# A nanobody against a Streptomyces MerR-family protein

This site asks a binder to solve two chemical problems at once. Its leucines, alanines, isoleucine and tryptophan offer greasy surface to cover, but among them lie arginines and glutamates, whose charges need water or a suitable partner. The target is a MerR helix-turn-helix family regulatory protein from an unclassified Streptomyces, possibly just one domain of it.

Target sequence: MDLSDLQSRLWTAQEAAEAAGVEPNTVRNWKYRGHLPQARTESGRPMTTPAGQPLFRATDVIRAERTTRARARRTYGMPATTTV

Starting nanobody: QVQLVESGGGLVQAGGSLRLSCVVSGSISDYLSIGWYRQAPGKQRELVAAIIGVNRTEYVDSVKGRFTISKDNAKKTVYLQMNSLKPEDTADYFCNLWPLEPLEPQVWGQGTQVTVSS

The predicted pose of the binder on its target:
Amino acid sequence: MDLSDLQSRLWTAQEAAEAAGVEPNTVRNWKYRGHLPQARTESGRPMTTPAGQPLFRATDVIRAERTTRARARRTYGMPATTTV
Amino acid sequence: QVQLVESGGGLVQAGGSLRLSCVVSGSISDYLSIGWYRQAPGKQRELVAAIIGVNRTEYVDSVKGRFTISKDNAKKTVYLQMNSLKPEDTADYFCNLWPLEPLEPQVWGQGTQVTVSS
């Protein structure tokens, strides 16, 4: 097992939700709101599982999580944190 | 900027248990994962277990069912619970942060030695 590909690893909404500490529906909402782009091939085609589920890059997922927590902090006065 | 300090290594009989601790000082918001690596003499450093993002865990196959990575956010500490230890688990164990940005460096702790006697 090697984490050298982690920065470009692809996740389903369920995998992304686990990594971000949110529900899969929250990940889908991030996509629809423009906070989380679907991963694309170099030719620009959207990437999916064979079953047609959208795939997301791990770095985009974690950036979306940080952006969403920063907005929640601004709205509710609570600090945005990435927990250990 | 971020510092990682490991503890909890030592000598243990085969079949025994240890819990390693990694205390984090500083912010980990720029990192994809925090995890444990190990290096035995004459071997390459290998991933043992990691927390990716907030909650996703991954393990090398040889430790699945025996080792558990966990965190205590109040203590800013990541743990590796190691059960059913085998002599082949003998290694120097390192805590690590893997960066979001590819050009940023990883962060390593100093290591803690685990020795499993048969």

Nothing here is measured in a lab: structures and outcomes alike are computed. Residues are numbered sequentially along each chain, not by an antibody scheme. Each mutant is made from the running best and compared with it.

## Along CDR2

Suppose the binder swaps Y to A at position 59. What happens to predicted binding? Probably very little. Tyrosine and alanine both only graze the target's M1, so the ring appears to add little to the interface. The starting design remains the running best.

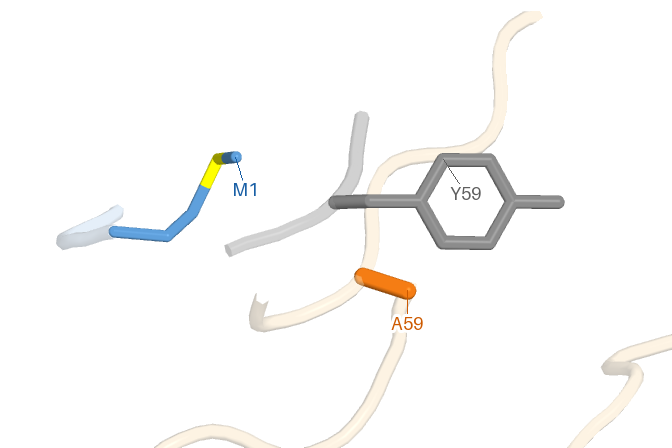
Y to A at position 59 near the target's M1, with the old side chain gray, the new one orange and target residues blue. The close-ups each come from a single predicted structure, whose polar contacts are dashed; the text follows the consensus of the predictions, so the two can differ.

Is I to L at position 52 an upgrade? Yes, a predicted upgrade, and it is carried forward. Both side chains rest on the target's L6 and W11. Elsewhere, the binder's L32 gains the target's A58, while its W98 leaves the target's S4. Leucine is the same size as isoleucine but branches farther from the backbone, which may fit this greasy patch better.

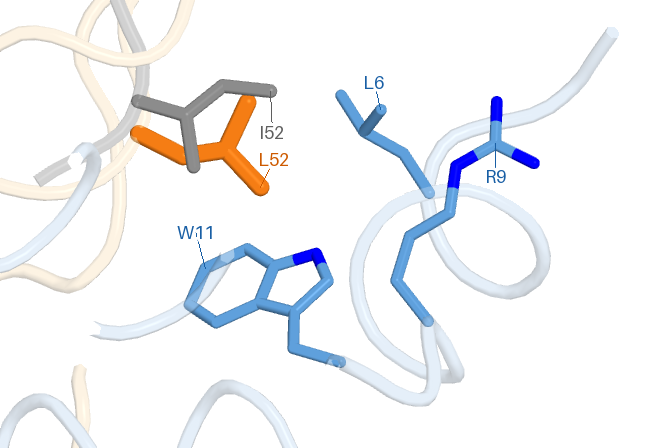
I to L at position 52, with the target's L6, R9 and W11.

How does a mutant with S to D at position 29 and V to M at position 54 stack up? It is predicted to be ahead, and both swaps are kept. Position 29, in CDR1, retains its backbone hydrogen bond to the target's R66. Position 54 still lies against the target's A20 and bonds backbone to backbone with A19. The binder's E58 adds packing on the target's R9. Aspartate may suit the nearby positive charge, and methionine may mould to the alanines, but neither can be credited alone.

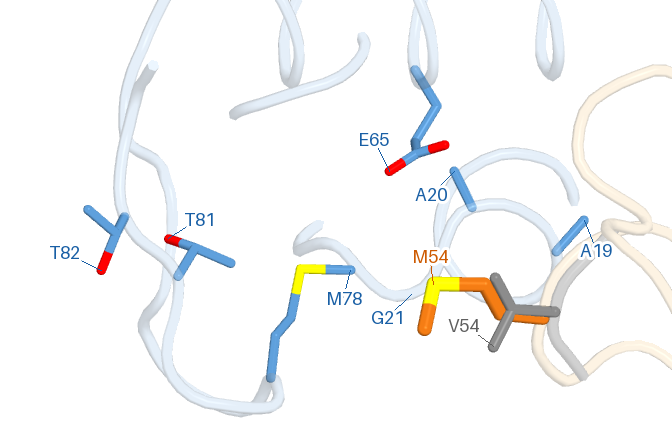
V to M at position 54, with target residues including A19, A20, G21 and E65.

Is there any binding benefit from M to R at position 54 with N to Y at position 55? None: the pair is a predicted liability. Tyrosine, where asparagine made only glancing contact, packs on the target's A20 and G21 and forms a backbone bond with A19. Arginine keeps its own A19 bond but leaves A20 and sits near the target's R69, a like charge. The binder's D29 also loses its bond to R66. Repulsion is plausible, though this mutant cannot separate the swaps.

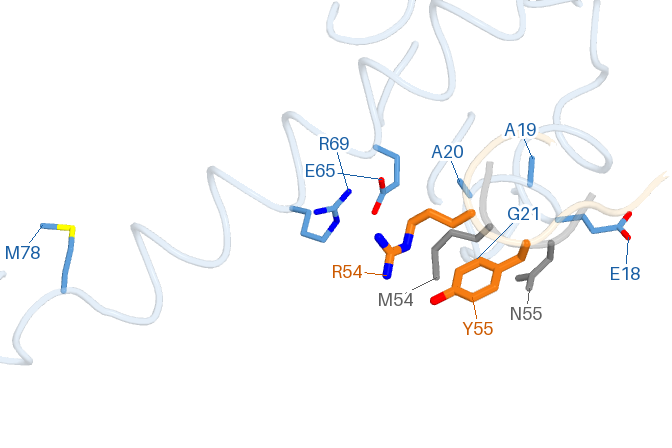
M to R at position 54 and N to Y at position 55, with target residues including A19, A20, G21 and R69.

Suppose M to R at position 54 comes alone. What happens then? Binding is expected to weaken, so methionine stays. Arginine keeps both target contacts, A19 and A20, and even forms a salt bridge with E65. Yet it remains close to R69, and the binder's E58 stops packing on the target's R9. The new bridge apparently cannot offset those costs.

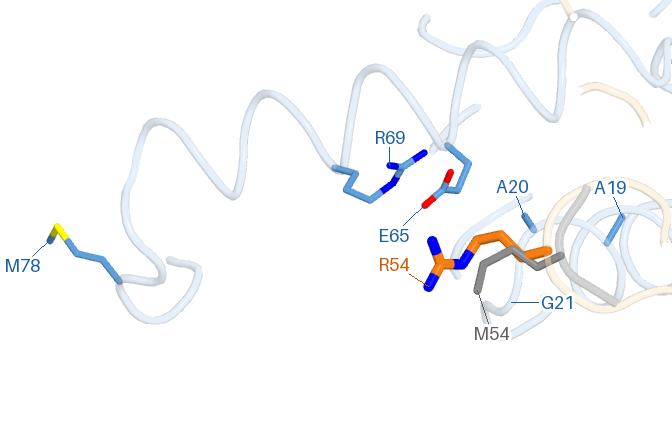
M to R at position 54, with target residues including A19, A20, E65 and R69.

## CDR1 and the charged edge of CDR2

Is I to W at position 28 with Y to W at position 31 an upgrade? No, it is a large predicted downgrade. Both original CDR1 residues only brush the target. The binder's W28 finds no stable partner, while W31 lies against the target's R66 and R69. Meanwhile the binder's D29 loses its R66 bond, and its L32 comes off the target's L6 and Q7. Two bulky rings may unseat the loop, though their shares of the blame are unknown.

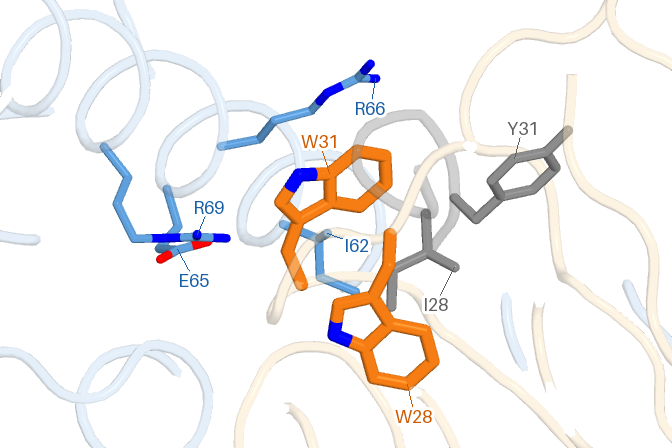
Y to W at position 31 and I to W at position 28, with the old binder laid onto the new pose and the target's I62, E65, R66 and R69.

How does Y to F at position 31 compare with the running best? It is predicted to fall far behind. Tyrosine skims the target's I62 and R66, and phenylalanine skims only I62. Among several shifts elsewhere, the binder's D29 again loses its R66 bond. The ring's own light contacts do not explain so large a drop. Perhaps the hydroxyl helps hold CDR1 in shape.

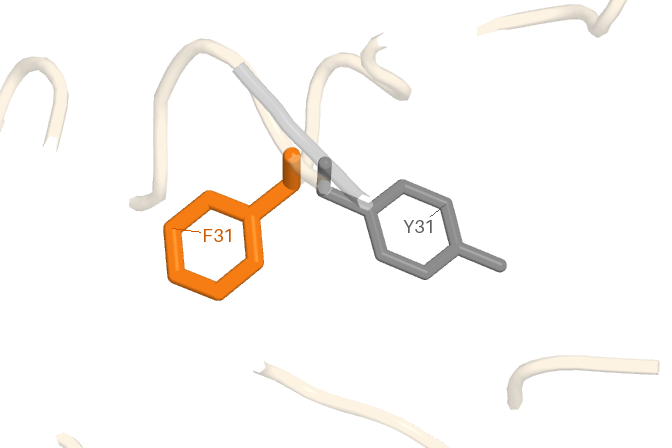
Y to F at position 31, with no target residue close enough to be drawn.

Does E to V at position 58 bring any benefit? No, the prediction is weaker binding. Glutamate both packs against the target's R9 and forms a salt bridge with it. Valine keeps only the packing, which suggests that the negative charge matters here.

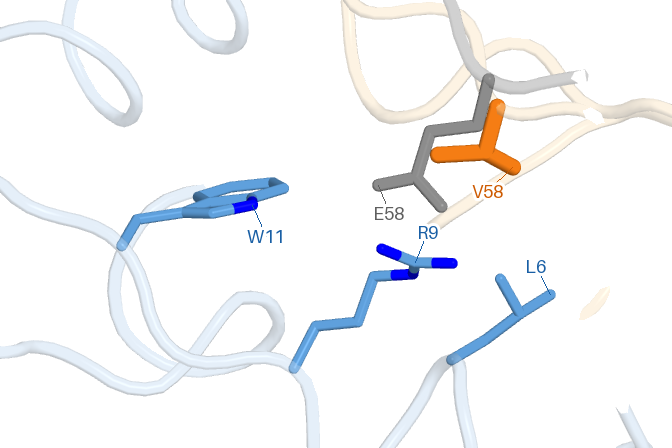
E to V at position 58, with the target's L6, R9 and W11.

Suppose the swap is I to V at position 28. What follows? Predicted binding hardly moves, and the running best stands. Isoleucine grazes the target's R66, whereas valine meets V84 at the end of the target chain. This peripheral position seems to tolerate a small trim.

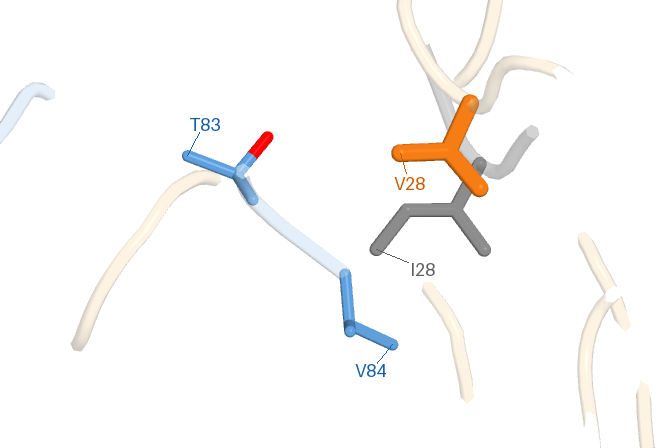
I to V at position 28, with the target's T83 and V84.

## Nonpolar contacts and their neighbours

Is L to K at position 100 an upgrade? No, it is a steep downgrade in the prediction. This CDR3 leucine covers the target's T59 and I62 and makes a backbone hydrogen bond to R63. The lysine mutant yields no reliable pose, so its contacts are unknown. A positive charge on nonpolar surface, beside the target's R63 and R66, is a likely mismatch.

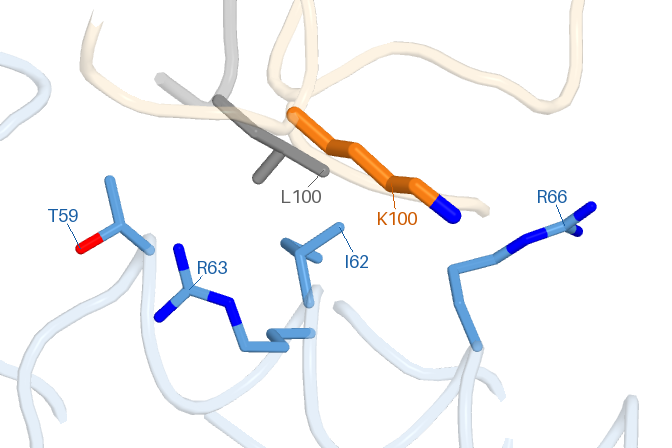
L to K at position 100, with the target's T59, I62, R63 and R66.

How does L to V at position 52 stack up? It is predicted to trail the running best. Valine still reaches the target's L6 and W11, but the binder's R56 loses its salt bridge with the target's E15 and its packing on E15 and E18. It also ends up near the target's like-charged R9. The shorter side chain may let CDR2 settle less favorably.

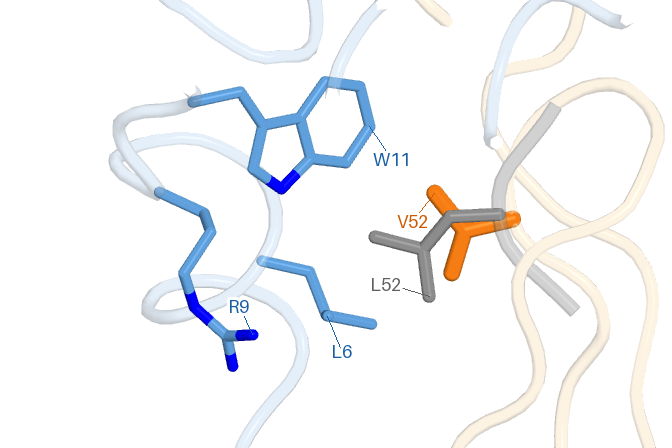
L to V at position 52, with the target's L6, R9 and W11.

Is anything gained from L to G at position 52? No, it is a severe predicted liability. With no side chain to cover the target's L6 and W11, the mutant cannot be placed with confidence. Leucine, isoleucine, valine and glycine together suggest that this patch needs both nonpolar bulk and a matching shape.

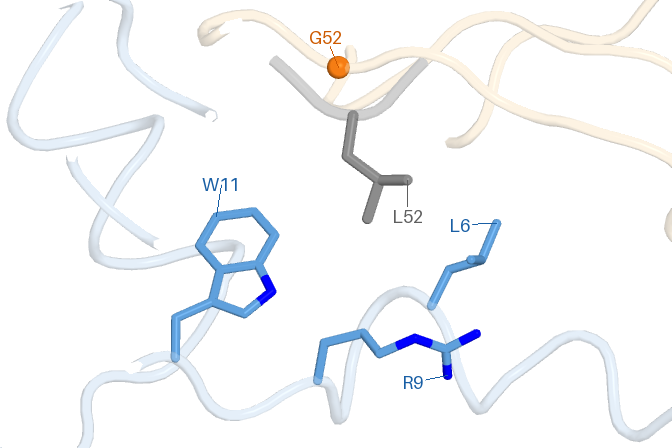
L to G at position 52, laid onto the earlier design's pose, with the target's L6, R9 and W11.

Suppose Y to F at position 31 is combined with N to Y at position 55. What happens? Binding is expected to weaken sharply. The new tyrosine rests on the target's G21, but phenylalanine only brushes I62, and the binder's D29 loses its R66 bond once more. The swap at position 31 causes a large drop by itself, so it could account for this one.

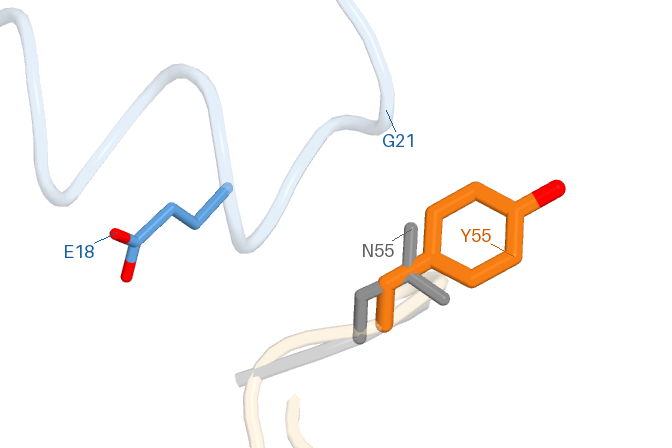
N to Y at position 55, with the target's E18 and G21.

## The target's N-terminal stretch and the E18 edge

Is W to Q at position 98 an upgrade? Yes, it is a predicted upgrade and joins the running best. This CDR3 tryptophan packs on the target's L3, S4 and Q7, while glutamine only grazes L3, L6 and Q7. The binder's framework residue L47 gains contact with the target's L6. The contacts do not fully explain the gain, but removing a bulky ring may let the surfaces settle together.

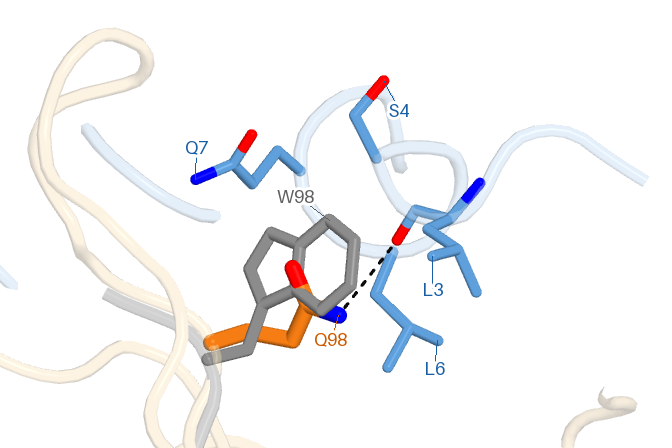
W to Q at position 98, with the target's L3, S4, L6 and Q7.

Where does L to F at position 32 stand against the running best? Far behind, by prediction. Phenylalanine keeps leucine's target partners, L6, Q7, A58 and I62, and adds T59. However, the pose shifts. The binder's P99 loses its backbone bond to Q7, and its R56 and E58 lose packing on the target's E18 and R9, respectively. The ring seems too large for a space that leucine already fills.

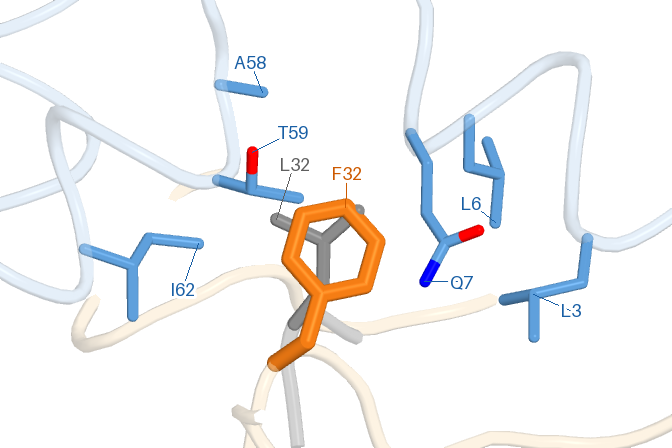
L to F at position 32, with the target's L3, L6, Q7, A58, T59 and I62.

Is there any benefit from N to Y at position 55 alone? Neither benefit nor harm is predicted, so asparagine stays. In this design it packs on the target's E18. Tyrosine does too and adds G21, but the extra contact seems to count for little.

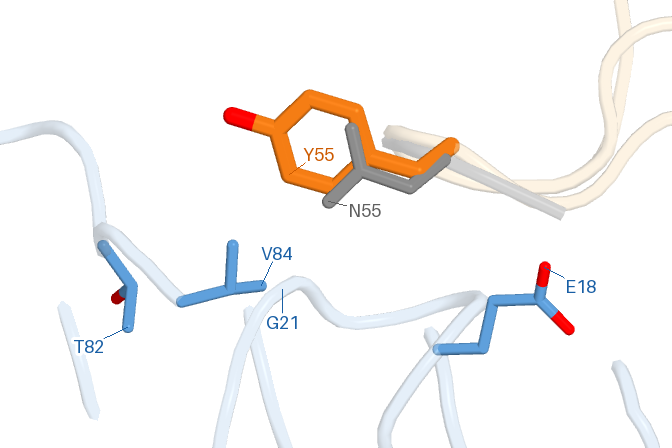
N to Y at position 55, with the target's E18, G21, T82 and V84.

## What this target wants

The best design carries S to D at position 29, I to L at position 52, V to M at position 54 and W to Q at position 98. It is predicted to bind far better than the start, with moderate confidence in the modelled interface.

Final nanobody: QVQLVESGGGLVQAGGSLRLSCVVSGSIDDYLSIGWYRQAPGKQRELVAAILGMNRTEYVDSVKGRFTISKDNAKKTVYLQMNSLKPEDTADYFCNLQPLEPLEPQVWGQGTQVTVSS

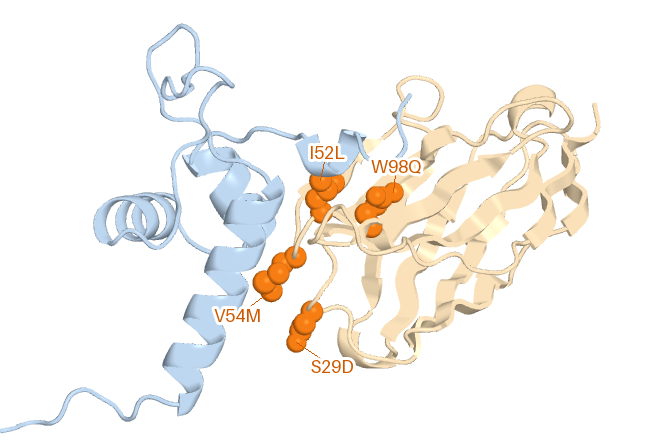
The whole final complex, with the target pale blue, the binder pale orange and side chains that differ from the start as orange spheres.

The predictions favor leucine at three binder positions: 32 against the target's L6, Q7, A58 and I62, 52 against L6 and W11, and 100 against T59 and I62. They also favor tyrosine at 31, glutamine over tryptophan at 98, and aspartate at 29 together with methionine at 54.

Around this core, the favored design pairs opposite charges. The binder's E58 meets the target's R9, its R56 meets E15 and E18, and its E101 meets R63, though only position 58 is tested directly. Binder positions 55 and 59 appear tolerant, as does a small trim at 28.

The predictions argue against positive charge at binder positions 54 and 100, shrinking 52, enlarging 32, replacing the acid at 58 with valine, and removing the hydroxyl at 31. Here, fit and charge appear to matter more than added contact.